# Mutating a minibinder against an Enterococcus Fic protein

The target is a Fic family protein from Enterococcus, possibly a single domain of it.

Target sequence: MDIFKEEEVLGGVYLRYGDTSSLTDQIVAVLDKLNQVSWSEISLEETIPLFSDLIAKLWLIHPFREGNTRTIIRFAGLFANAKGFPLNSKFLRDHANYVRKSLVLYCVEEAPEKVIS

The binder is a helical miniprotein of 93 residues.

Starting sequence: MDKEFEEIEKELLEVMDEEDKKIYEKAKKIAKKGGKKSAKKVKKILKKLKKRVLKRHRKSSKEDYQKLLSLLFLLNLHLKRLIAEAMIEEEKQ

Predicted starting complex, target first:
Amino acid sequence: MDIFKEEEVLGGVYLRYGDTSSLTDQIVAVLDKLNQVSWSEISLEETIPLFSDLIAKLWLIHPFREGNTRTIIRFAGLFANAKGFPLNSKFLRDHANYVRKSLVLYCVEEAPEKVIS
Amino acid sequence: MDKEFEEIEKELLEVMDEEDKKIYEKAKKIAKKGGKKSAKKVKKILKKLKKRVLKRHRKSSKEDYQKLLSLLFLLNLHLKRLIAEAMIEEEKQ
């Protein structure tokens, strides 16, 4: 079954989320990439963009009807803490709408094949 | 620019010295041009900016440092947003 969730980005341009027929495989693939990185061996200025990229990829799968951004923020906080670069989860939750809007546009730039016009 | 963007920008500027702000404004100007070449330049400039900010604040309290890392996470998204907006506007022309 080929069902896609889409969100209008700006003026008739749409971002297509992950294919619902393979969500588990997509999630596992991104989690494997997250676990392959030796986070303790890279600098913080390199950690932040790499982590941002992987979190955006995970978010783009968009497996839930609602709460995808809150779930990703919670996951990012837990993962970052476990790997030694803890984030302020309350701060990110307080700005969740900004995070969501920015992730939509981040994925337009990083995954142009997901953009429909 | 929307109110949420301005609020986050205000917080970002609060962790920057005057030289950092100059670097940031250069990155913004380049980001607004859009395209892959601009995106690569912005990434390089942001690496320099993050290194400077992290070094200046390395002795902050645990809570302040965690907020700083969160702000730098948002900084990456913040400028990518400008690049994407420029790309979308370019496609409309």

The site spans the target's helical stretches L44–S52 and F91–E110, plus loop residues L10 and F85–N88. Binder helix 4 lies across it, flanked by helices 1 and 3. All structures and binding effects here are computed predictions, not measurements. Each mutant is built from and compared with the parent sequence, the best design so far.

## Q66S/N76Y

Q: If we introduce Q66S/N76Y, should we expect the binder to improve?

A: No, expect a steep decline. In helix 4, Q66 originally rests on the target's P86–N88 loop and N76 on target P49. The mutant cannot be placed reliably on the target, so contacts cannot tell us which mutation is responsible.

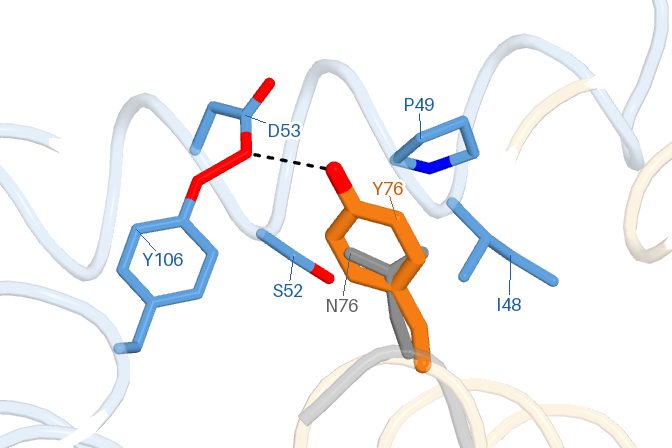
N76Y near target P49, S52 and D53, with the old side chain gray, the new one orange and target residues blue. In every panel, a dashed line is a polar contact in that particular model; the text counts only contacts that most of the models share.

## K50M/Q66S

Q: Is K50M/Q66S predicted to mature affinity?

A: Yes, and it becomes the parent sequence. In helix 3, K50 touches target I48, while M50 covers E45, I48 and P49, plausibly because an uncharged, flexible chain suits this partly nonpolar patch. The smaller S66 keeps target L87 and N88 but gives up P86 and a backbone hydrogen bond to N88. Neither mutation can claim the gain alone.

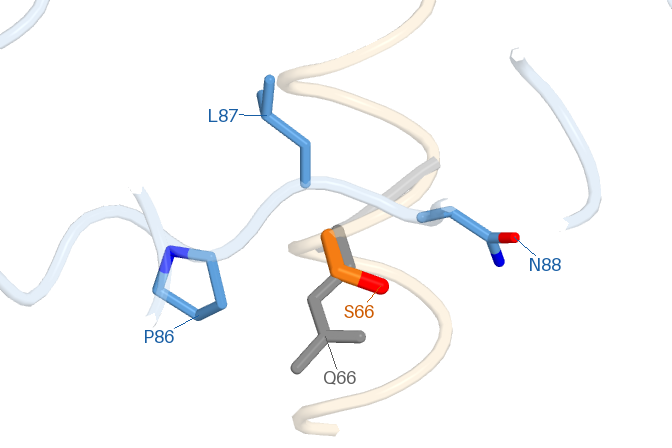
Q66S beside target P86, L87 and N88.

## S70F/K80D

Q: For predicted binding, is S70F/K80D an upgrade or a downgrade?

A: A large downgrade, with no dependable binding pose. In helix 4, S70 hydrogen-bonds to the target's N88 backbone and nestles against F91 and L92, where a ring may not fit. K80 lies on target Y106, and aspartate there could be repelled by nearby E109 and E110.

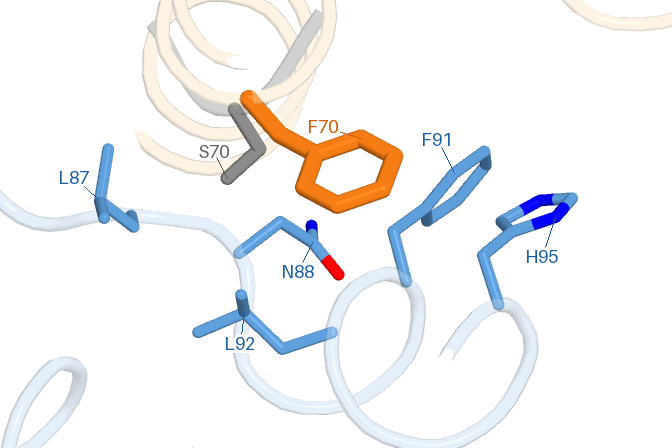
S70F among target N88, F91 and L92.

## L71K/F73I

Q: Where does L71K/F73I land in the predictions, relative to the parent sequence?

A: Below it. Helix 4 position 71 still touches target F91, but now brings a charge to that nonpolar ring. Position 73 trades target F51 and S52 for I48, F51 and L87, and binder M50 loses its contacts. Either mutation could be disturbing the hydrophobic packing.

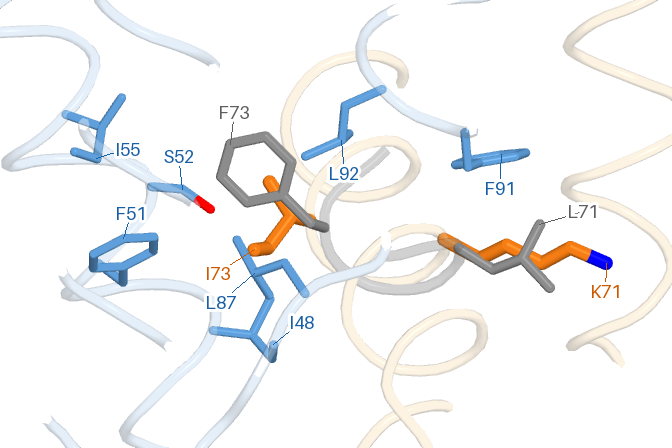
F73I and L71K near target I48, F51, L87 and F91.

## S66E/N76Q

Q: Is the target expected to be bound less tightly after S66E/N76Q?

A: Yes, less tightly. E66 exchanges target L87 for P86 and restores the backbone hydrogen bond to N88, while Q76 touches P49 just as asparagine does. These contacts do not readily explain the decline.

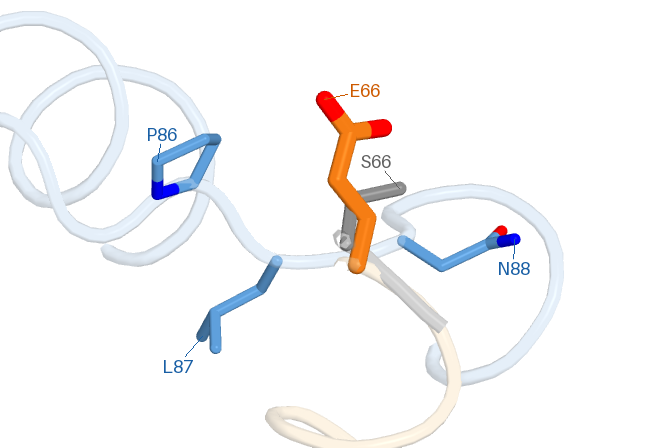
S66E beside target P86, L87 and N88.

## S70Y/L74Y

Q: Does S70Y/L74Y show enhanced predicted affinity over the parent sequence?

A: No, it is greatly diminished, and no convincing complex forms. S70 and L74, a turn apart in helix 4, both sit against target F91 and L92 in the parent sequence. A second ring at position 70 has now coincided with a lost pose, suggesting that space there is tight.

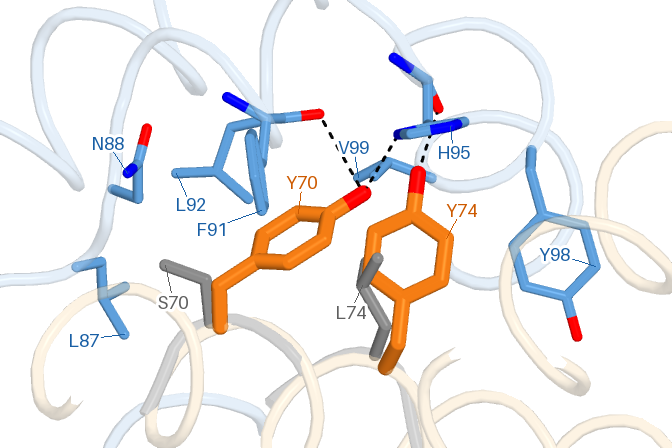
L74Y and S70Y near target N88, F91, L92 and H95.

## M50W/K92Q

Q: Should we expect M50W/K92Q to improve the binder?

A: No, expect a large decline. W50 meets the same target E45, I48 and P49 as methionine, but binder F73 loses target F51 and binder N76 loses P49. The bulky indole may be propping helix 4 away. At that helix's end, K92 only grazes target L10 and G11, whereas Q92 hydrogen-bonds to the G11 backbone.

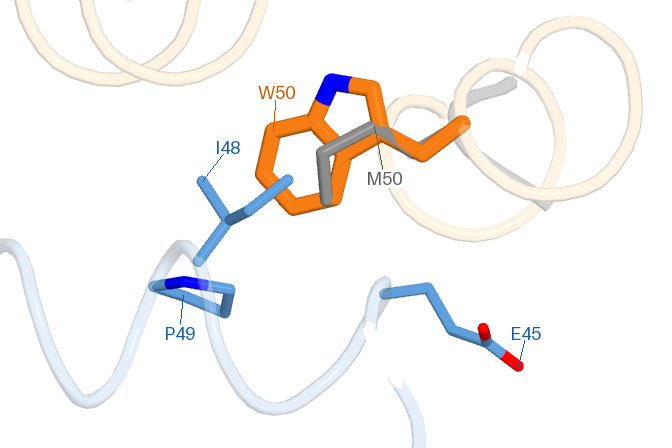
M50W against target E45, I48 and P49.

## E11A/F73M

Q: Would E11A/F73M count as affinity-maturing in the predictions?

A: No, affinity stays about flat, and the parent sequence is retained. In helix 1, E11 only brushes target F91, and A11 makes no lasting contact. M73 preserves phenylalanine's contacts with target F51 and S52 and adds I55, so a flexible hydrophobic chain seems an adequate substitute.

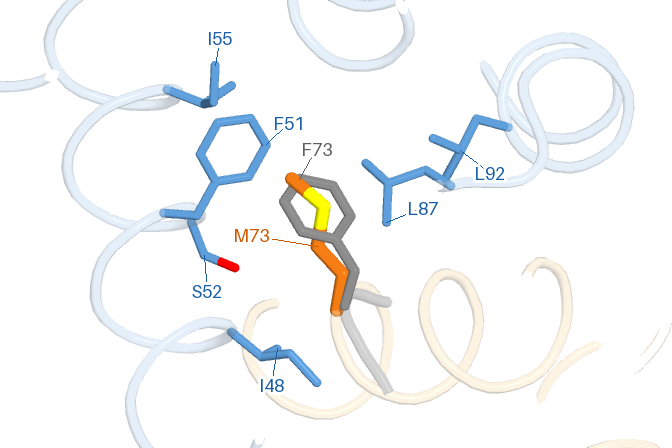
F73M near target F51, S52 and I55.

## K80L/R81E

Q: Is K80L/R81E a predicted upgrade or downgrade for binding?

A: A large downgrade. In helix 4, L80 keeps target Y106. E81 keeps arginine's contact with target L105 and adds a hydrogen bond to Y98 and a salt bridge with K101, though binder F73 loses target F51. Removing two positive charges near the target's acidic E109 and E110 may outweigh the new bonds.

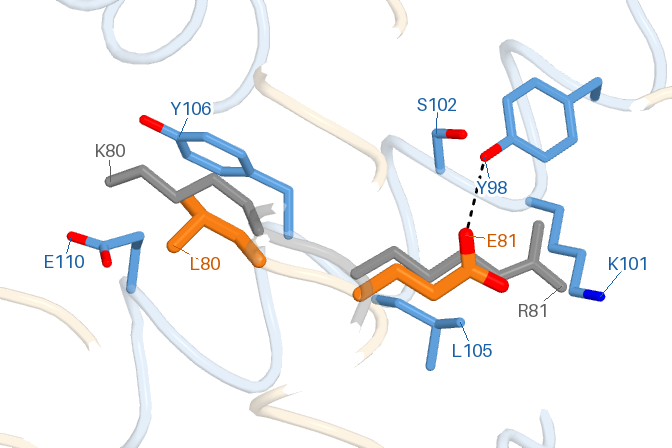
R81E and K80L near target Y98, K101, L105 and Y106.

## E11W/L74Y

Q: Where is E11W/L74Y predicted to land against the parent sequence?

A: Below it. W11 turns a glancing contact into packing on target F91 and H95. Y74 keeps target F91 and L92, reaches H95 and V99, and hydrogen-bonds to the L92 backbone. However, binder S70, L72 and L77 lose target L92, I48 and Y106 respectively, as though the added bulk shifts helix 4. The pose survives with Y74, which points to S70Y in the earlier collapse.

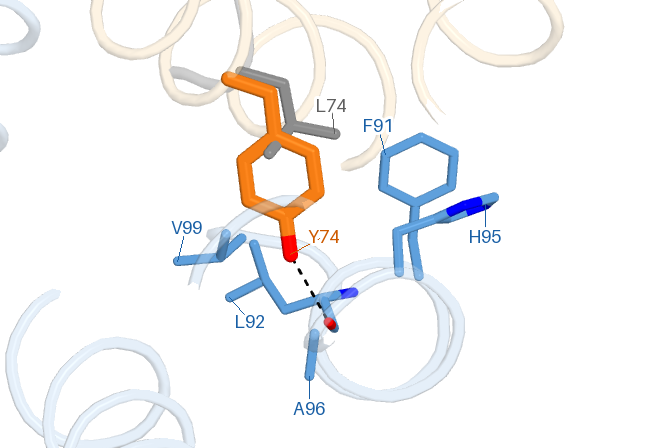
L74Y among target F91, L92, H95 and V99.

## N76S/R81F

Q: Do the predictions show the target bound less tightly after N76S/R81F?

A: Yes, less tightly. S76 swaps packing on target P49 for a hydrogen bond to S52. F81 adds target K101 to L105, while binder L77 loses target Y106 and binder E85 loses L105. Lost cover on P49 or crowding by the ring could be the cost.

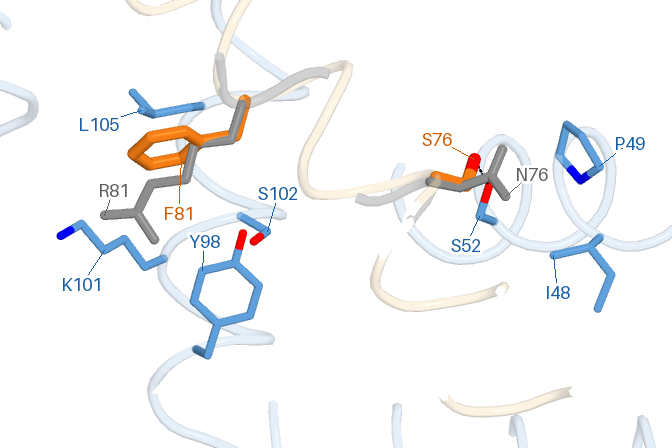
R81F and N76S near target P49, S52, K101 and L105.

## M50L/S66F

Q: Is computed affinity enhanced in M50L/S66F?

A: No, it is diminished. Branched L50 holds target E45 and I48 but misses P49, which methionine reaches. F66, like E66, trades target L87 for P86 and the N88 backbone hydrogen bond. That bond needs no particular side chain, and regaining it evidently does not guarantee improvement.

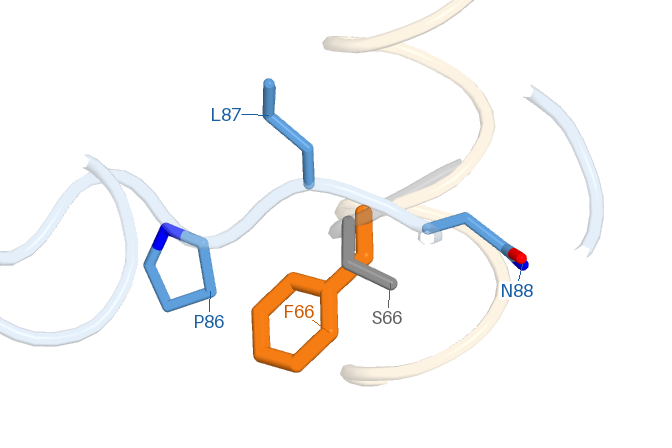
S66F beside target P86, L87 and N88.

## E4Y/I8Q

Q: If we introduce E4Y/I8Q, is an improvement expected?

A: No, expect a decline. In helix 1, Y4 stays on target Y98 and replaces glutamate's hydrogen bond to N97 with packing and a hydrogen bond at K101. Q8 hydrogen-bonds to target H95 but abandons isoleucine's contact with Y98. The new bonds may not repay losing an acid near K101 and a hydrophobic chain against the rings.

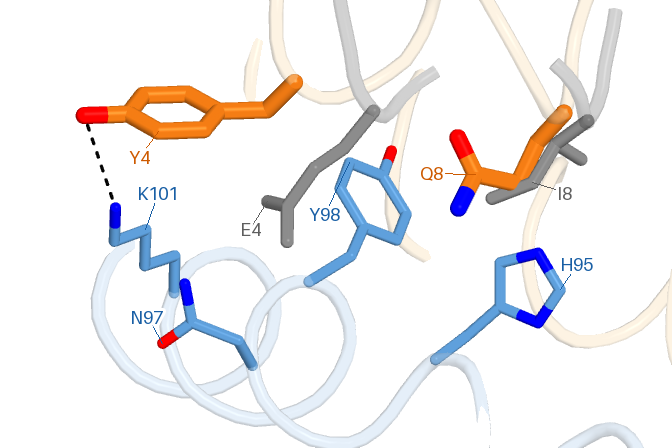
E4Y and I8Q near target H95, N97, Y98 and K101.

## N76Y/R81S

Q: Is N76Y/R81S expected to be an affinity-maturing change?

A: Yes, and it becomes the parent sequence. Y76 extends from target P49 to S52 and hydrogen-bonds to D53, using both ring and hydroxyl. S81 keeps target L105 while removing a positive charge near K101. N76Y also appears in the first mutant, which lacks K50M and R81S, so its value seems to depend on context.

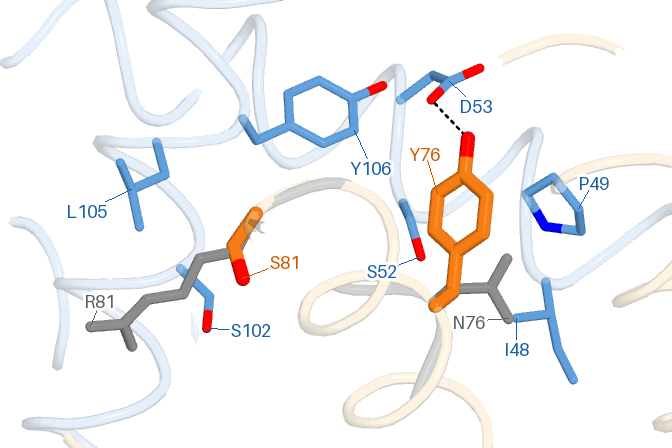
N76Y and R81S near target P49, S52, D53 and L105.

## E11Y/L72E

Q: For modelled binding, is E11Y/L72E an upgrade or a downgrade?

A: An upgrade, and the new parent sequence. Y11 packs on target F91 and H95, rings that suit an aromatic partner, and binder E4 gains bonds to target N97 and K101. In helix 4, L72 packs on target I48, whereas E72 only skims L44 and I48. A better seated helix 1 may explain the gain, although W11 reaches the same rings in a mutant that declines.

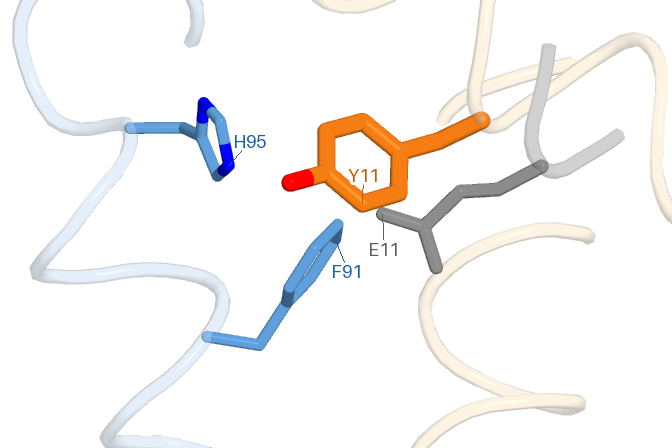
E11Y against target F91 and H95.

## L69W/A84L

Q: Where do the predictions place L69W/A84L relative to the parent sequence?

A: Far below it. In helix 4, W69 keeps target L44 and F85 and exchanges P86 for T47 and I48, while L84 adds V108 to alanine's L105 contact. Meanwhile binder F5 loses target Y98, K101 and L105. The larger side chains may tilt the binder and loosen helix 1.

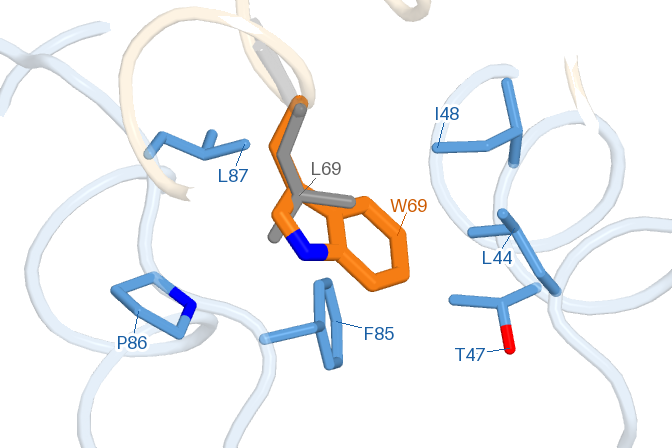
L69W among target L44, T47, I48 and F85.

## The final design

The best design overall carries E11Y/K50M/Q66S/L72E/N76Y/R81S. It is predicted to bind far better than the starting design, with a confidently modelled interface.

Final sequence: MDKEFEEIEKYLLEVMDEEDKKIYEKAKKIAKKGGKKSAKKVKKILKKLMKRVLKRHRKSSKEDYSKLLSLEFLLYLHLKSLIAEAMIEEEKQ

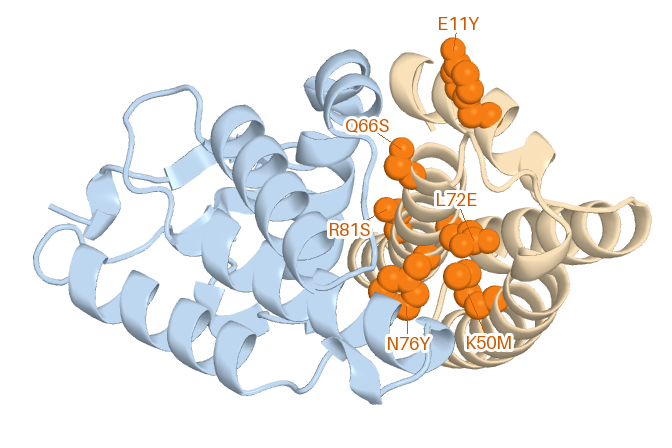
The final complex, with the target pale blue, the binder pale orange and side chains that differ from the start as orange spheres.

## What the target wants

The predictions favor a hydrophobic face on binder helix 4: L69 at target L44 and F85, F73 (or perhaps methionine) at F51, L71 at F91, and L74 at L92 and Y98. Small serines suit binder positions 66 and 70 beside target N88, and 81 beside L105. Given the right neighbors, Y76 covers target P49 and S52, while K80 complements target E109 and E110.

On binder helix 1, they favor acidic E4 near target K101, with nonpolar F5 and I8 and aromatic Y11 along target F91, H95 and Y98. On helix 3, L54 covers target L44 and I48. Methionine fares best at binder position 50, although it makes no steady contact in the final model.

Because the mutations come in pairs, these preferences are inferences. The predictions argue most against rings at binder position 70, tryptophan at 50 or 69, and replacing K80. Extra local contacts often accompany losses elsewhere, so judge each mutation by the whole interface.